User: The target is a putative Fis-like DNA-binding protein: MNRRIRLNGSNEIGRSVEKSLDEYFRKLDGEPAHNVYEMVIGHVERALLSSIMERAGHNQTHAADMLGMNRNTLRAKLVKYKLA

The starting antibody Fv, numbered sequentially along each chain, is: VH: EVQLVESGGGLVQPGGSLRLSCAASGFVFSIFLMNWVRQAPGKGLEWVGEIFGSVDGGTTHYAESVKGRFTISRDDSKNSLYLQMNSLKTEDTAVYYCARAPLPWATDPDDPYTKMPWGQGTTVTVSS VL: DIVMTQTPLSLSVTPGQPASISCKSSQSWDDEIAALILNWVLQKPGQSPQRLIYEVSKRDSGVPDRFSGSGSGTDFTLKISRVEAEDVGVYYCMQSRLTSTFGQGTKLEIK

Predicted complex (target, then binder):
């Protein structure tokens, strides 16, 4: 009997990733998968940065402090994701 | 292979409405930001607007010249992008293209997700 | 919004000779930001647009190495080291920070 390893309990972030991957692979419809790692990390990172920027009142210095991230690194990521 | 095919163009009177479609295939449509770009006869390219993938709630942005008159939407179950054009003006006469934005984290030119494919365009003529 | 200004608007070049197209933005960007947003697009006669250069200087797949991009701050340049007949068309610079804007286009013709 084969048994899938599933994220269990209170790991809501992990379950959301699993669900998104299930949908992605279903929608591939016979096409090769591309850049799955960067796709997942990119979408999660965009959501994280968007949420923290809102909580910081769109103050990049405050958001960088909350994220534990260098301010210049945050600035580049915000441009990359079209958030600033 | 990636394909984007626009349709729904035609002749319409000023003040009228028209809905354009862009059918996508050969990639996972739901994760990509999509653009509408237009080109008036004998003129350059003009960005019309964009719609984000469903992971970002399908957020839209528009050029000032069309804001309030045009609405971009998507239907991921049909791999389709739409442009609803209302209150059309003669200056909206153009070929309308859909284009897929590259993924923001894709930088390798050999990665298919770094590419920016365009459709062939559909013509809208706004004239009395 | 951000205005992209191209010069020249028209260029007639003898085959084998170089060509240079300038694009000036109304907003200054440091190199890190410019590398995220600055592209060049070519529209050949009767065809849809196609991207040539992204990240200021990176050639898209299949673009010949006679095309090069450079620039910083407000000033960006597309160069063709030796123009060939297949290079005819209209060249646009494009920025894609929050909204996207194109330059006016530069029409390249063969003399």
């Amino acid at each position: 009997m084969n048994r899938r390893i599933r994220l269990n309990g209170s790991n809501e972030i992990g379950r959301s990733v699993e669900k998104s991957l299930d949908e992605y692979f279903r929608k591939l419809d016979g096409e090769p998968a591309h850049n799955v790692y960067e796709m997942v990390i990119g979408h999660v990172e965009r959501a994280l940065l968007s949420s923290i920027m809102e909580r910081a009142g769109h103050n990049q210095t405050h958001a960088a402090d909350m994220l534990g991230m260098n301010r210049n690194t945050l600035r580049a990521k915000l441009v990359k994701y079209k958030l600033a | 292979e990636v394909q984007l095919v626009e349709s729904g163009g035609g002749l319409v009177q000023p003040g009228g409405s028209l809905r354009l479609s862009c059918a996508a295939s050969g990639f996972v449509f739901s994760i990509f930001l999509m653009n509408w770009v237009r080109q008036a006869p004998g003129k350059g390219l003009e960005w019309v607007g964009e719609i984000f993938g469903s992971v970002d709630g399908g957020t839209t942005h528009y050029a000032e010249s069309v804001k309030g008159r045009f609405t971009i939407s998507r239907d991921d179950s049909k791999n389709s992008l739409y442009l609803q054009m209302n209150s059309l003006k003669t200056e909206d006469t153009a070929v309308y293209y859909c284009a897929r934005a590259p993924l923001p984290w894709a930088t390798d030119p050999d990665d298919p997700y770094t590419k920016m494919p365009w459709g062939q365009g559909t013509t809208v003529t706004v004239s009395s | 919004d951000i205005v992209m200004t191209q010069t020249p608007l028209s260029l007639s070049v003898t085959p084998g000779q170089p060509a240079s197209i300038s694009c000036k933005s109304s907003q200054s960007w440091d190199d890190e930001i410019a590398a995220l947003i600055l592209n060049w697009v070519l529209q050949k006669p009767g065809q849809s647009p196609q991207r040539l250069i992204y990240e200021v200087s990176k050639r898209d797949s299949g673009v010949p190495d006679r095309f090069s991009g450079s620039g910083s701050g407000t000033d960006f340049t597309l160069k063709i080291s030796r123009v060939e007949a297949e290079d005819v068309g209209v060249y646009y610079c494009m920025q894609s920070r929050l909204t996207s804007t194109f330059g006016q286009g530069t029409k390249l013709e063969i003399k």

Reply: All structures and effects described here are a model's predictions, plausible but untested by experiment.

User: The first mutant swaps heavy-chain F to Y at position 52 and V to Y at position 55, plus light-chain I to L at position 33. What happens?

Reply: In CDR-H2, F52 touches target K82 and V55 touches target H43; in CDR-L1, I33 meets target R75, A76 and V79. Predicted binding is far weaker. No reliable complex emerges, so contacts cannot explain why.

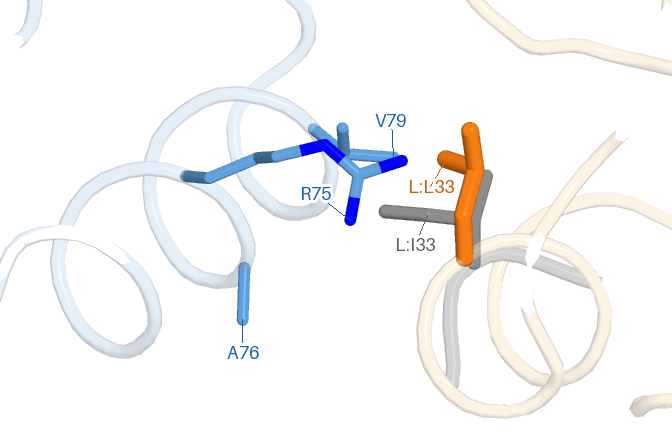
Light-chain I to L at position 33, with the old side chain gray, the new orange, and target R75, A76 and V79 blue. Here and below, any dashes link polar atoms that lie close in one sampled model; a bond that most other predictions lack is treated as absent in the text.

User: What about heavy-chain V to G at position 28, with light-chain D to G at position 30 and S to T at position 96?

Reply: V28 in CDR-H1 rests against target Y24, K27 and L28, D30 pairs with target R75, and S96 in CDR-L3 grazes target K82. This is predicted to diminish binding. T96 gains a backbone hydrogen bond to K82, but both glycines lose contact, probably outweighing it.

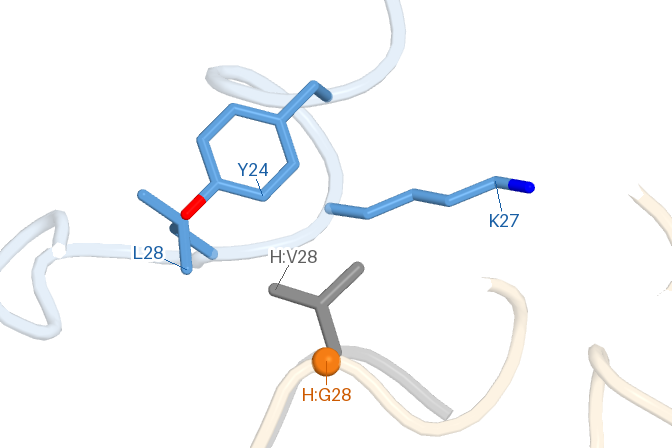
Heavy-chain V to G at position 28, beside target Y24, K27 and L28.

User: And heavy-chain W to V at position 105 with light-chain I to N at position 33?

Reply: W105 in CDR-H3 spans target E38, M39, G42, H43 and Y81; I33 covers target R75, A76 and V79. Predicted affinity is lower. Valine misses M39 and H43, and asparagine keeps only V79, suggesting that too little nonpolar surface is buried.

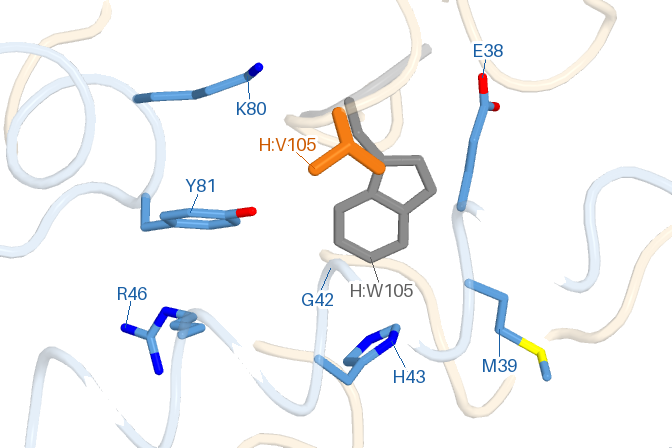
Heavy-chain W to V at position 105, near target E38, M39, H43 and Y81.

User: Heavy-chain P to D at position 104, with light-chain L to S at position 98 and S to D at position 100?

Reply: P104 lies against target K80 and Y81, and L98 against target K82 and A84, while S100 skims K82. The swaps are predicted to be very harmful. The complex is uncertain, though polar replacements may suit these packing sites poorly.

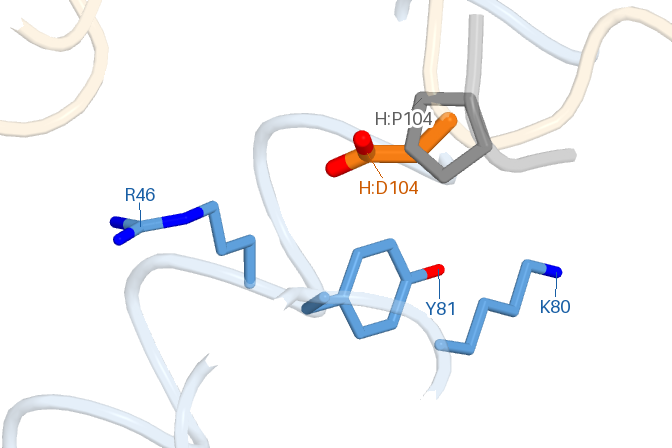
Heavy-chain P to D at position 104, beside target K80 and Y81.

User: How about heavy-chain L to P at position 103 with light-chain S to T at position 96?

Reply: L103 has no stable target contact, and S96 only brushes target K82. The pair is predicted to boost binding and becomes the current lead. T96 makes a backbone hydrogen bond to K82, although heavy-chain I31 and W105 lose some contacts. That bond may help, or proline may stiffen CDR-H3.

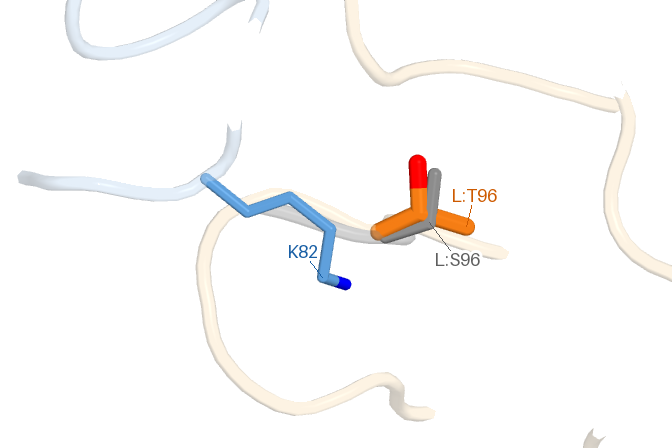
Light-chain S to T at position 96, beside target K82.

User: Heavy-chain V to S at position 55 with light-chain R to L at position 97?

Reply: V55 contacts target H43; R97 touches target V79 and hydrogen-bonds to the backbone of target A84. Predicted binding is weaker than the current lead's. Serine hardly reaches H43, and leucine keeps V79 without the bond; either loss could matter.

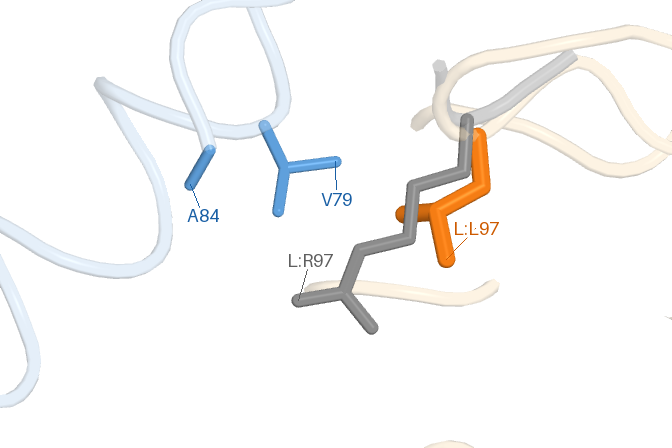
Light-chain R to L at position 97, near target V79 and A84.

User: What of heavy-chain V to W at position 28 and P to I at position 104, plus light-chain R to Y at position 97?

Reply: V28 meets target Y24, K27 and L28, P104 meets target K80 and Y81, and R97 meets target V79 and A84. Predicted affinity is much lower. Crowding is possible, but there is no dependable structure to show it.

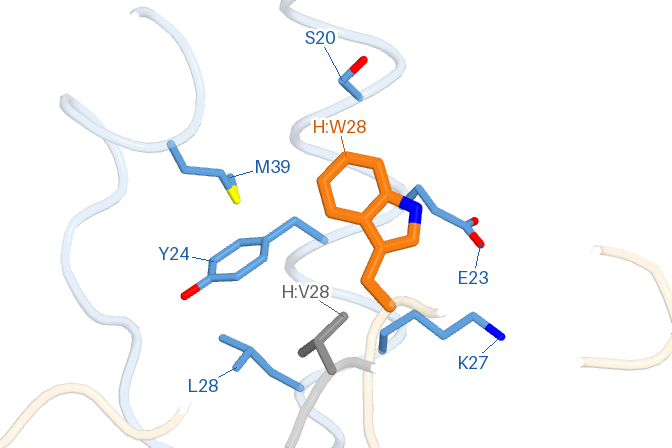
Heavy-chain V to W at position 28, near target Y24, K27 and L28.

User: Heavy-chain S to D at position 30 and Y to H at position 113?

Reply: S30 hydrogen-bonds to target K27; Y113 bonds to target Y24 and leans on target H34. These swaps are predicted to be helpful and join the current lead. D30 forms a salt bridge with K27, H113 keeps only H34, and heavy-chain W105 gains a hydrogen bond to target H43. The charge pair plausibly contributes, though neither swap is isolated.

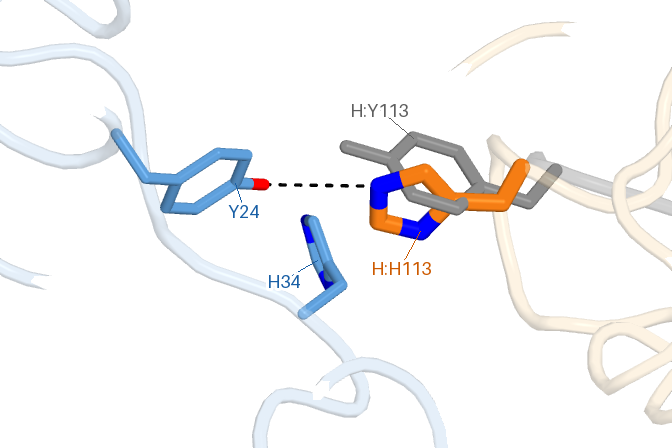
Heavy-chain Y to H at position 113, beside target Y24 and H34.

User: And heavy-chain D to H at position 56 with light-chain L to Y at position 98?

Reply: D56 in CDR-H2 hydrogen-bonds to target H43 and R46; L98 rests on target K82 and A84. This is predicted to diminish binding sharply. The antibody cannot be placed reliably, leaving the cause open.

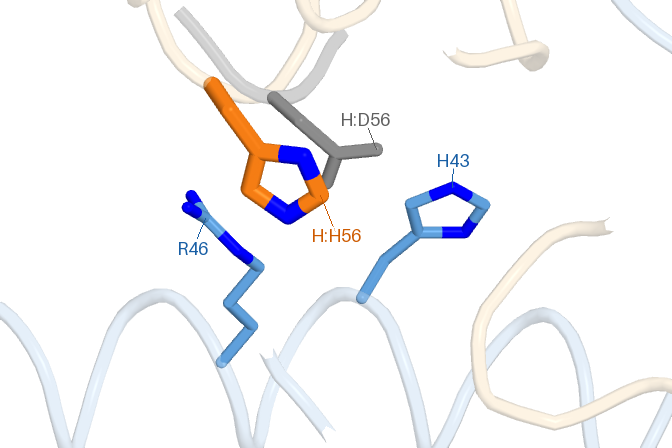
Heavy-chain D to H at position 56, near target H43 and R46.

User: Heavy-chain D to S at position 30 with light-chain R to A at position 97?

Reply: D30 pairs with target K27, and R97 holds target V79 and A84. The mutant is predicted to be harmful. S30 returns to a hydrogen bond, while A97 makes only a backbone bond to target K82. Losing the salt bridge, arginine's reach, or both probably explains it.

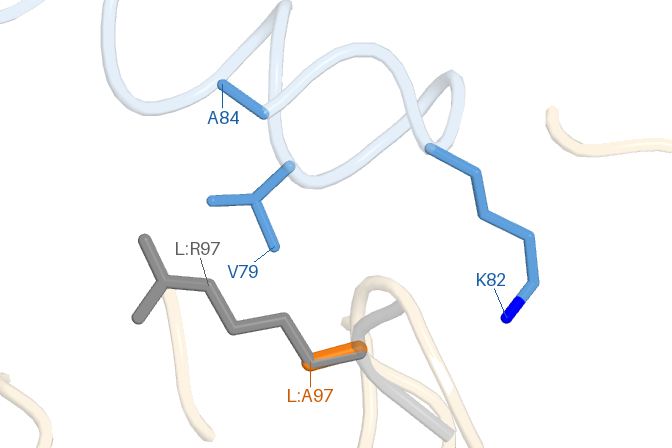
Light-chain R to A at position 97, near target V79, K82 and A84.

User: What about heavy-chain I to Y at position 31, F to H at position 52 and T to S at position 114?

Reply: I31 in CDR-H1 scarcely reaches target Y24, M39 and H43; F52 lies against target R46 and K82; T114 makes no lasting contact. Predicted affinity is higher, so all three enter the current lead. Y31 settles against the residues isoleucine skimmed, H52 hydrogen-bonds to R46 while keeping K82, and S114 stays unengaged. Fuller packing and the new bond may both help.

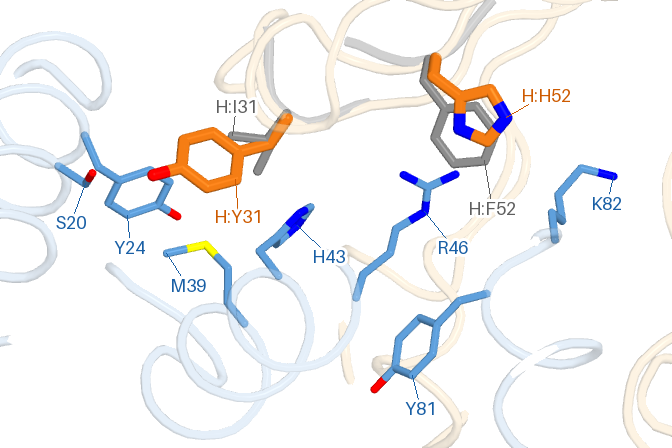
Heavy-chain I to Y at position 31 and F to H at position 52, with target Y24, M39, H43, R46 and K82.

User: Heavy-chain W to F at position 105, with light-chain D to E at position 30 and L to A at position 36?

Reply: W105 covers target N35, E38, M39, G42 and H43; D30 pairs with target R75; L36 touches target A76, V79 and K80. Predicted binding is much weaker. E30 keeps the salt bridge, but A36 loses A76, and F105 shifts toward target Y37, I41 and K80, dropping the hydrogen bond to H43. The smaller side chains may let the interface slip.

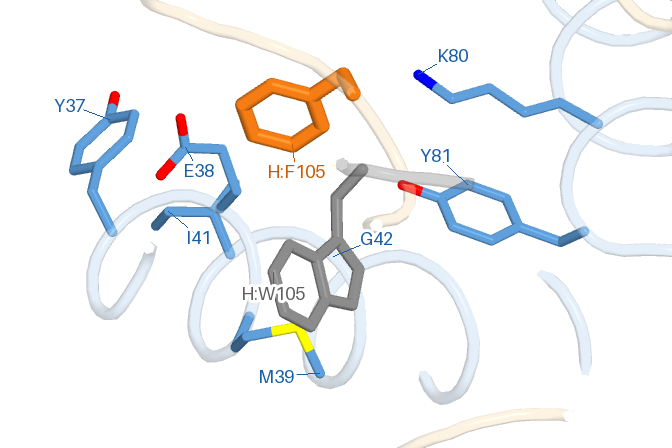
Heavy-chain W to F at position 105, near target Y37, E38, I41 and K80.

User: Heavy-chain D to S at position 56 and D to H at position 111?

Reply: D56 bonds to target H43 and R46, and D111 in CDR-H3 to target N35. The pair is predicted to be very harmful. Contacts with R46 and N35 survive, but H43 loses its hydrogen bonds to heavy-chain positions 56 and 105. That, or removing negative charge near R46, may be responsible.

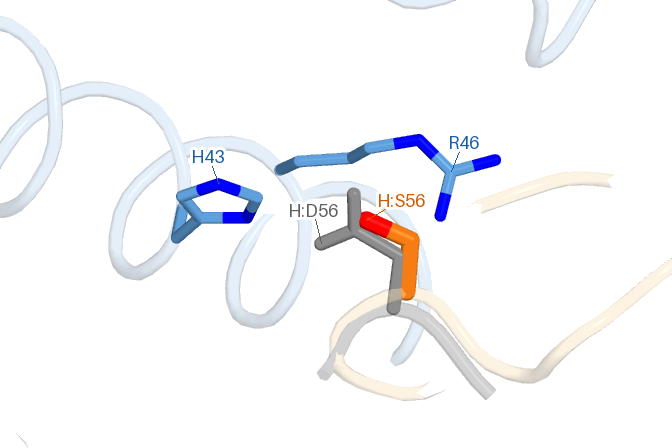
Heavy-chain D to S at position 56, beside target H43 and R46.

User: How does heavy-chain V to Y at position 28 fare with light-chain I to E at position 33?

Reply: V28 sits against target Y24, K27 and L28, and I33 against target R75 and V79. Predicted affinity is far lower. E33 gains a salt bridge to R75, but Y28 trades L28 for target E23, and heavy-chain Y31 loses Y24. The added ring may disturb CDR-H1, or glutamate may suit a nonpolar site poorly.

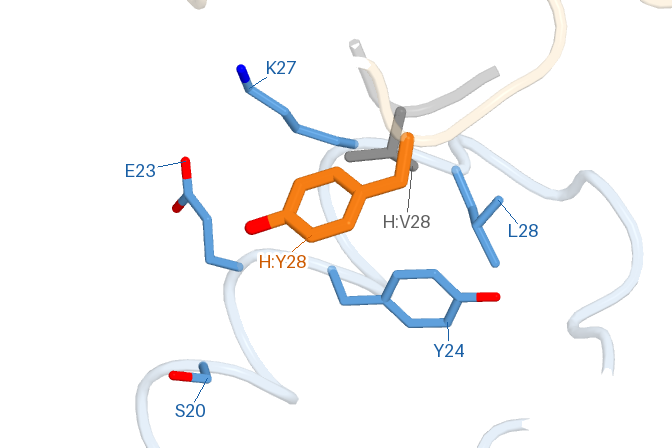
Heavy-chain V to Y at position 28, near target E23, Y24, K27 and L28.

User: Heavy-chain A to N at position 106 with light-chain T to E at position 96?

Reply: A106 grazes target N35; T96 has a backbone bond to target K82. These swaps are predicted to diminish binding. N106 remains marginal, and E96 only brushes K82 despite their opposite charges. The lost bond, or lost contacts at heavy-chain W105 and D111, could account for it.

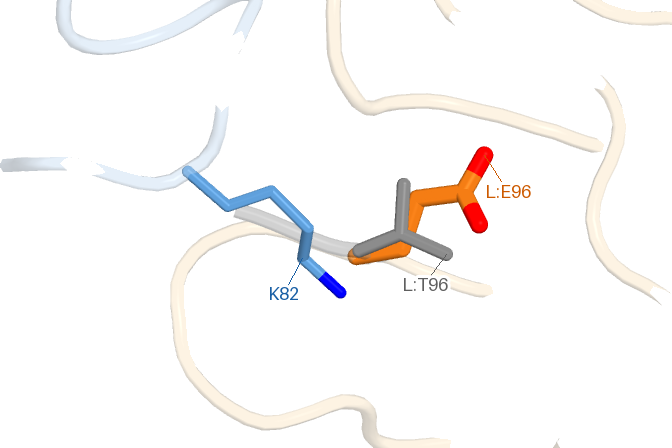
Light-chain T to E at position 96, beside target K82.

User: And heavy-chain D to N at position 111, with light-chain D to N at position 30 and L to G at position 98?

Reply: D111 bonds to target N35, D30 pairs with target R75, and L98 covers target K82 and A84. Predicted binding is far weaker. N111 bonds to target E38 instead, N30 disengages, and G98 keeps only its backbone bond to K82. The missing salt bridge and leucine packing are likely costs.

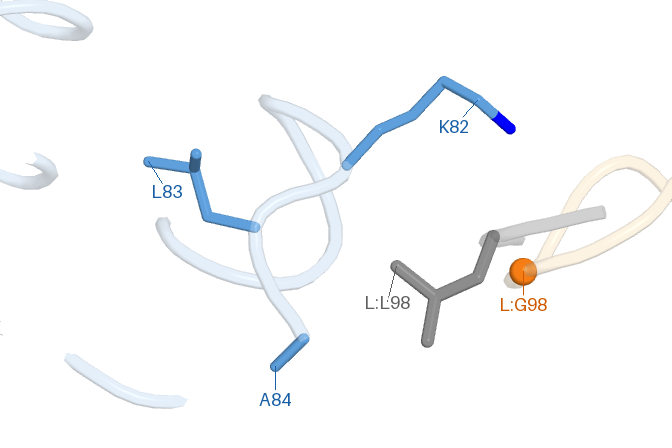
Light-chain L to G at position 98, near target K82, L83 and A84.

User: Heavy-chain V to I at position 28 with light-chain L to G at position 98?

Reply: V28 touches target Y24, K27 and L28; L98 touches target K82 and A84. This is predicted to diminish binding greatly. I28 misses L28, G98 loses the packing, and light-chain R97 loses its backbone bond to K82. Glycine may loosen CDR-L3, though isoleucine could share the blame.

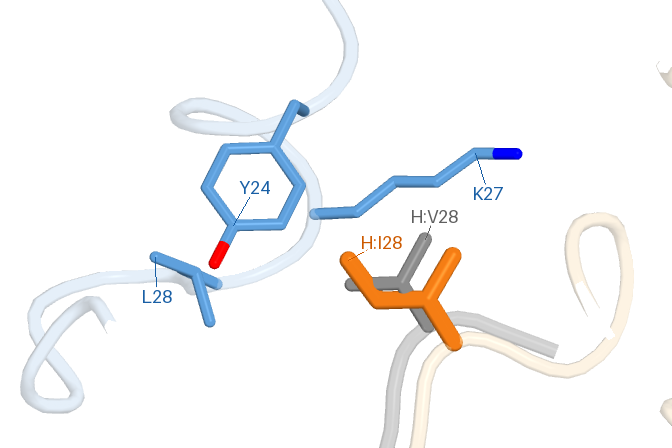
Heavy-chain V to I at position 28, beside target Y24, K27 and L28.

User: Which design is best overall?

Reply: The current lead, whose predicted binding is far stronger than the starting antibody's. It carries new heavy-chain D30, Y31, H52, P103, H113 and S114, plus light-chain T96: VH: EVQLVESGGGLVQPGGSLRLSCAASGFVFDYFLMNWVRQAPGKGLEWVGEIHGSVDGGTTHYAESVKGRFTISRDDSKNSLYLQMNSLKTEDTAVYYCARAPPPWATDPDDPHSKMPWGQGTTVTVSS VL: DIVMTQTPLSLSVTPGQPASISCKSSQSWDDEIAALILNWVLQKPGQSPQRLIYEVSKRDSGVPDRFSGSGSGTDFTLKISRVEAEDVGVYYCMQTRLTSTFGQGTKLEIK

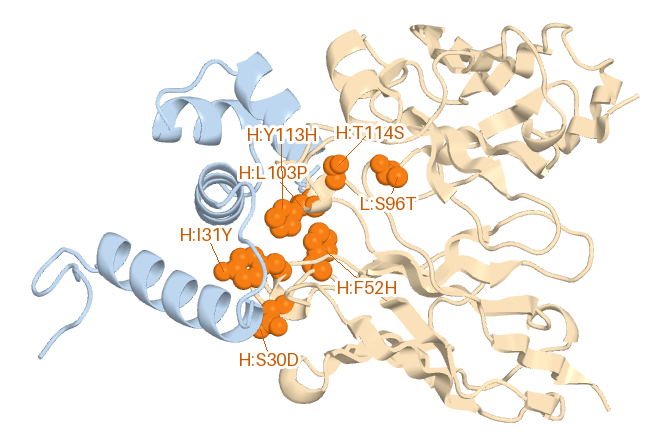
The final complex, with the target pale blue, the antibody pale orange and changed side chains as orange spheres.

User: What does this target want from a binder?

Reply: The swaps come in groups, so individual preferences are inferences. On the heavy chain, the predictions favor large aromatics, Y31 and W105, against target M39 and H43. They also favor compact V28 by target L28, P104 by target K80 and Y81, acidic D30 facing target K27, and hydrogen-bonding H52 and D56 around target R46.

On the light chain, they favor acidic D30 facing target R75, nonpolar I33 and L36 over target V79, and T96, R97 and L98 gripping target K82 and A84 through backbone bonds and packing.

They disfavor shrinking heavy-chain W105, resizing heavy-chain V28, replacing light-chain R97 or L98, and removing acids near the target's basic residues. Simply adding an opposite charge is not enough for higher predicted affinity when packing or hydrogen bonds are lost alongside it.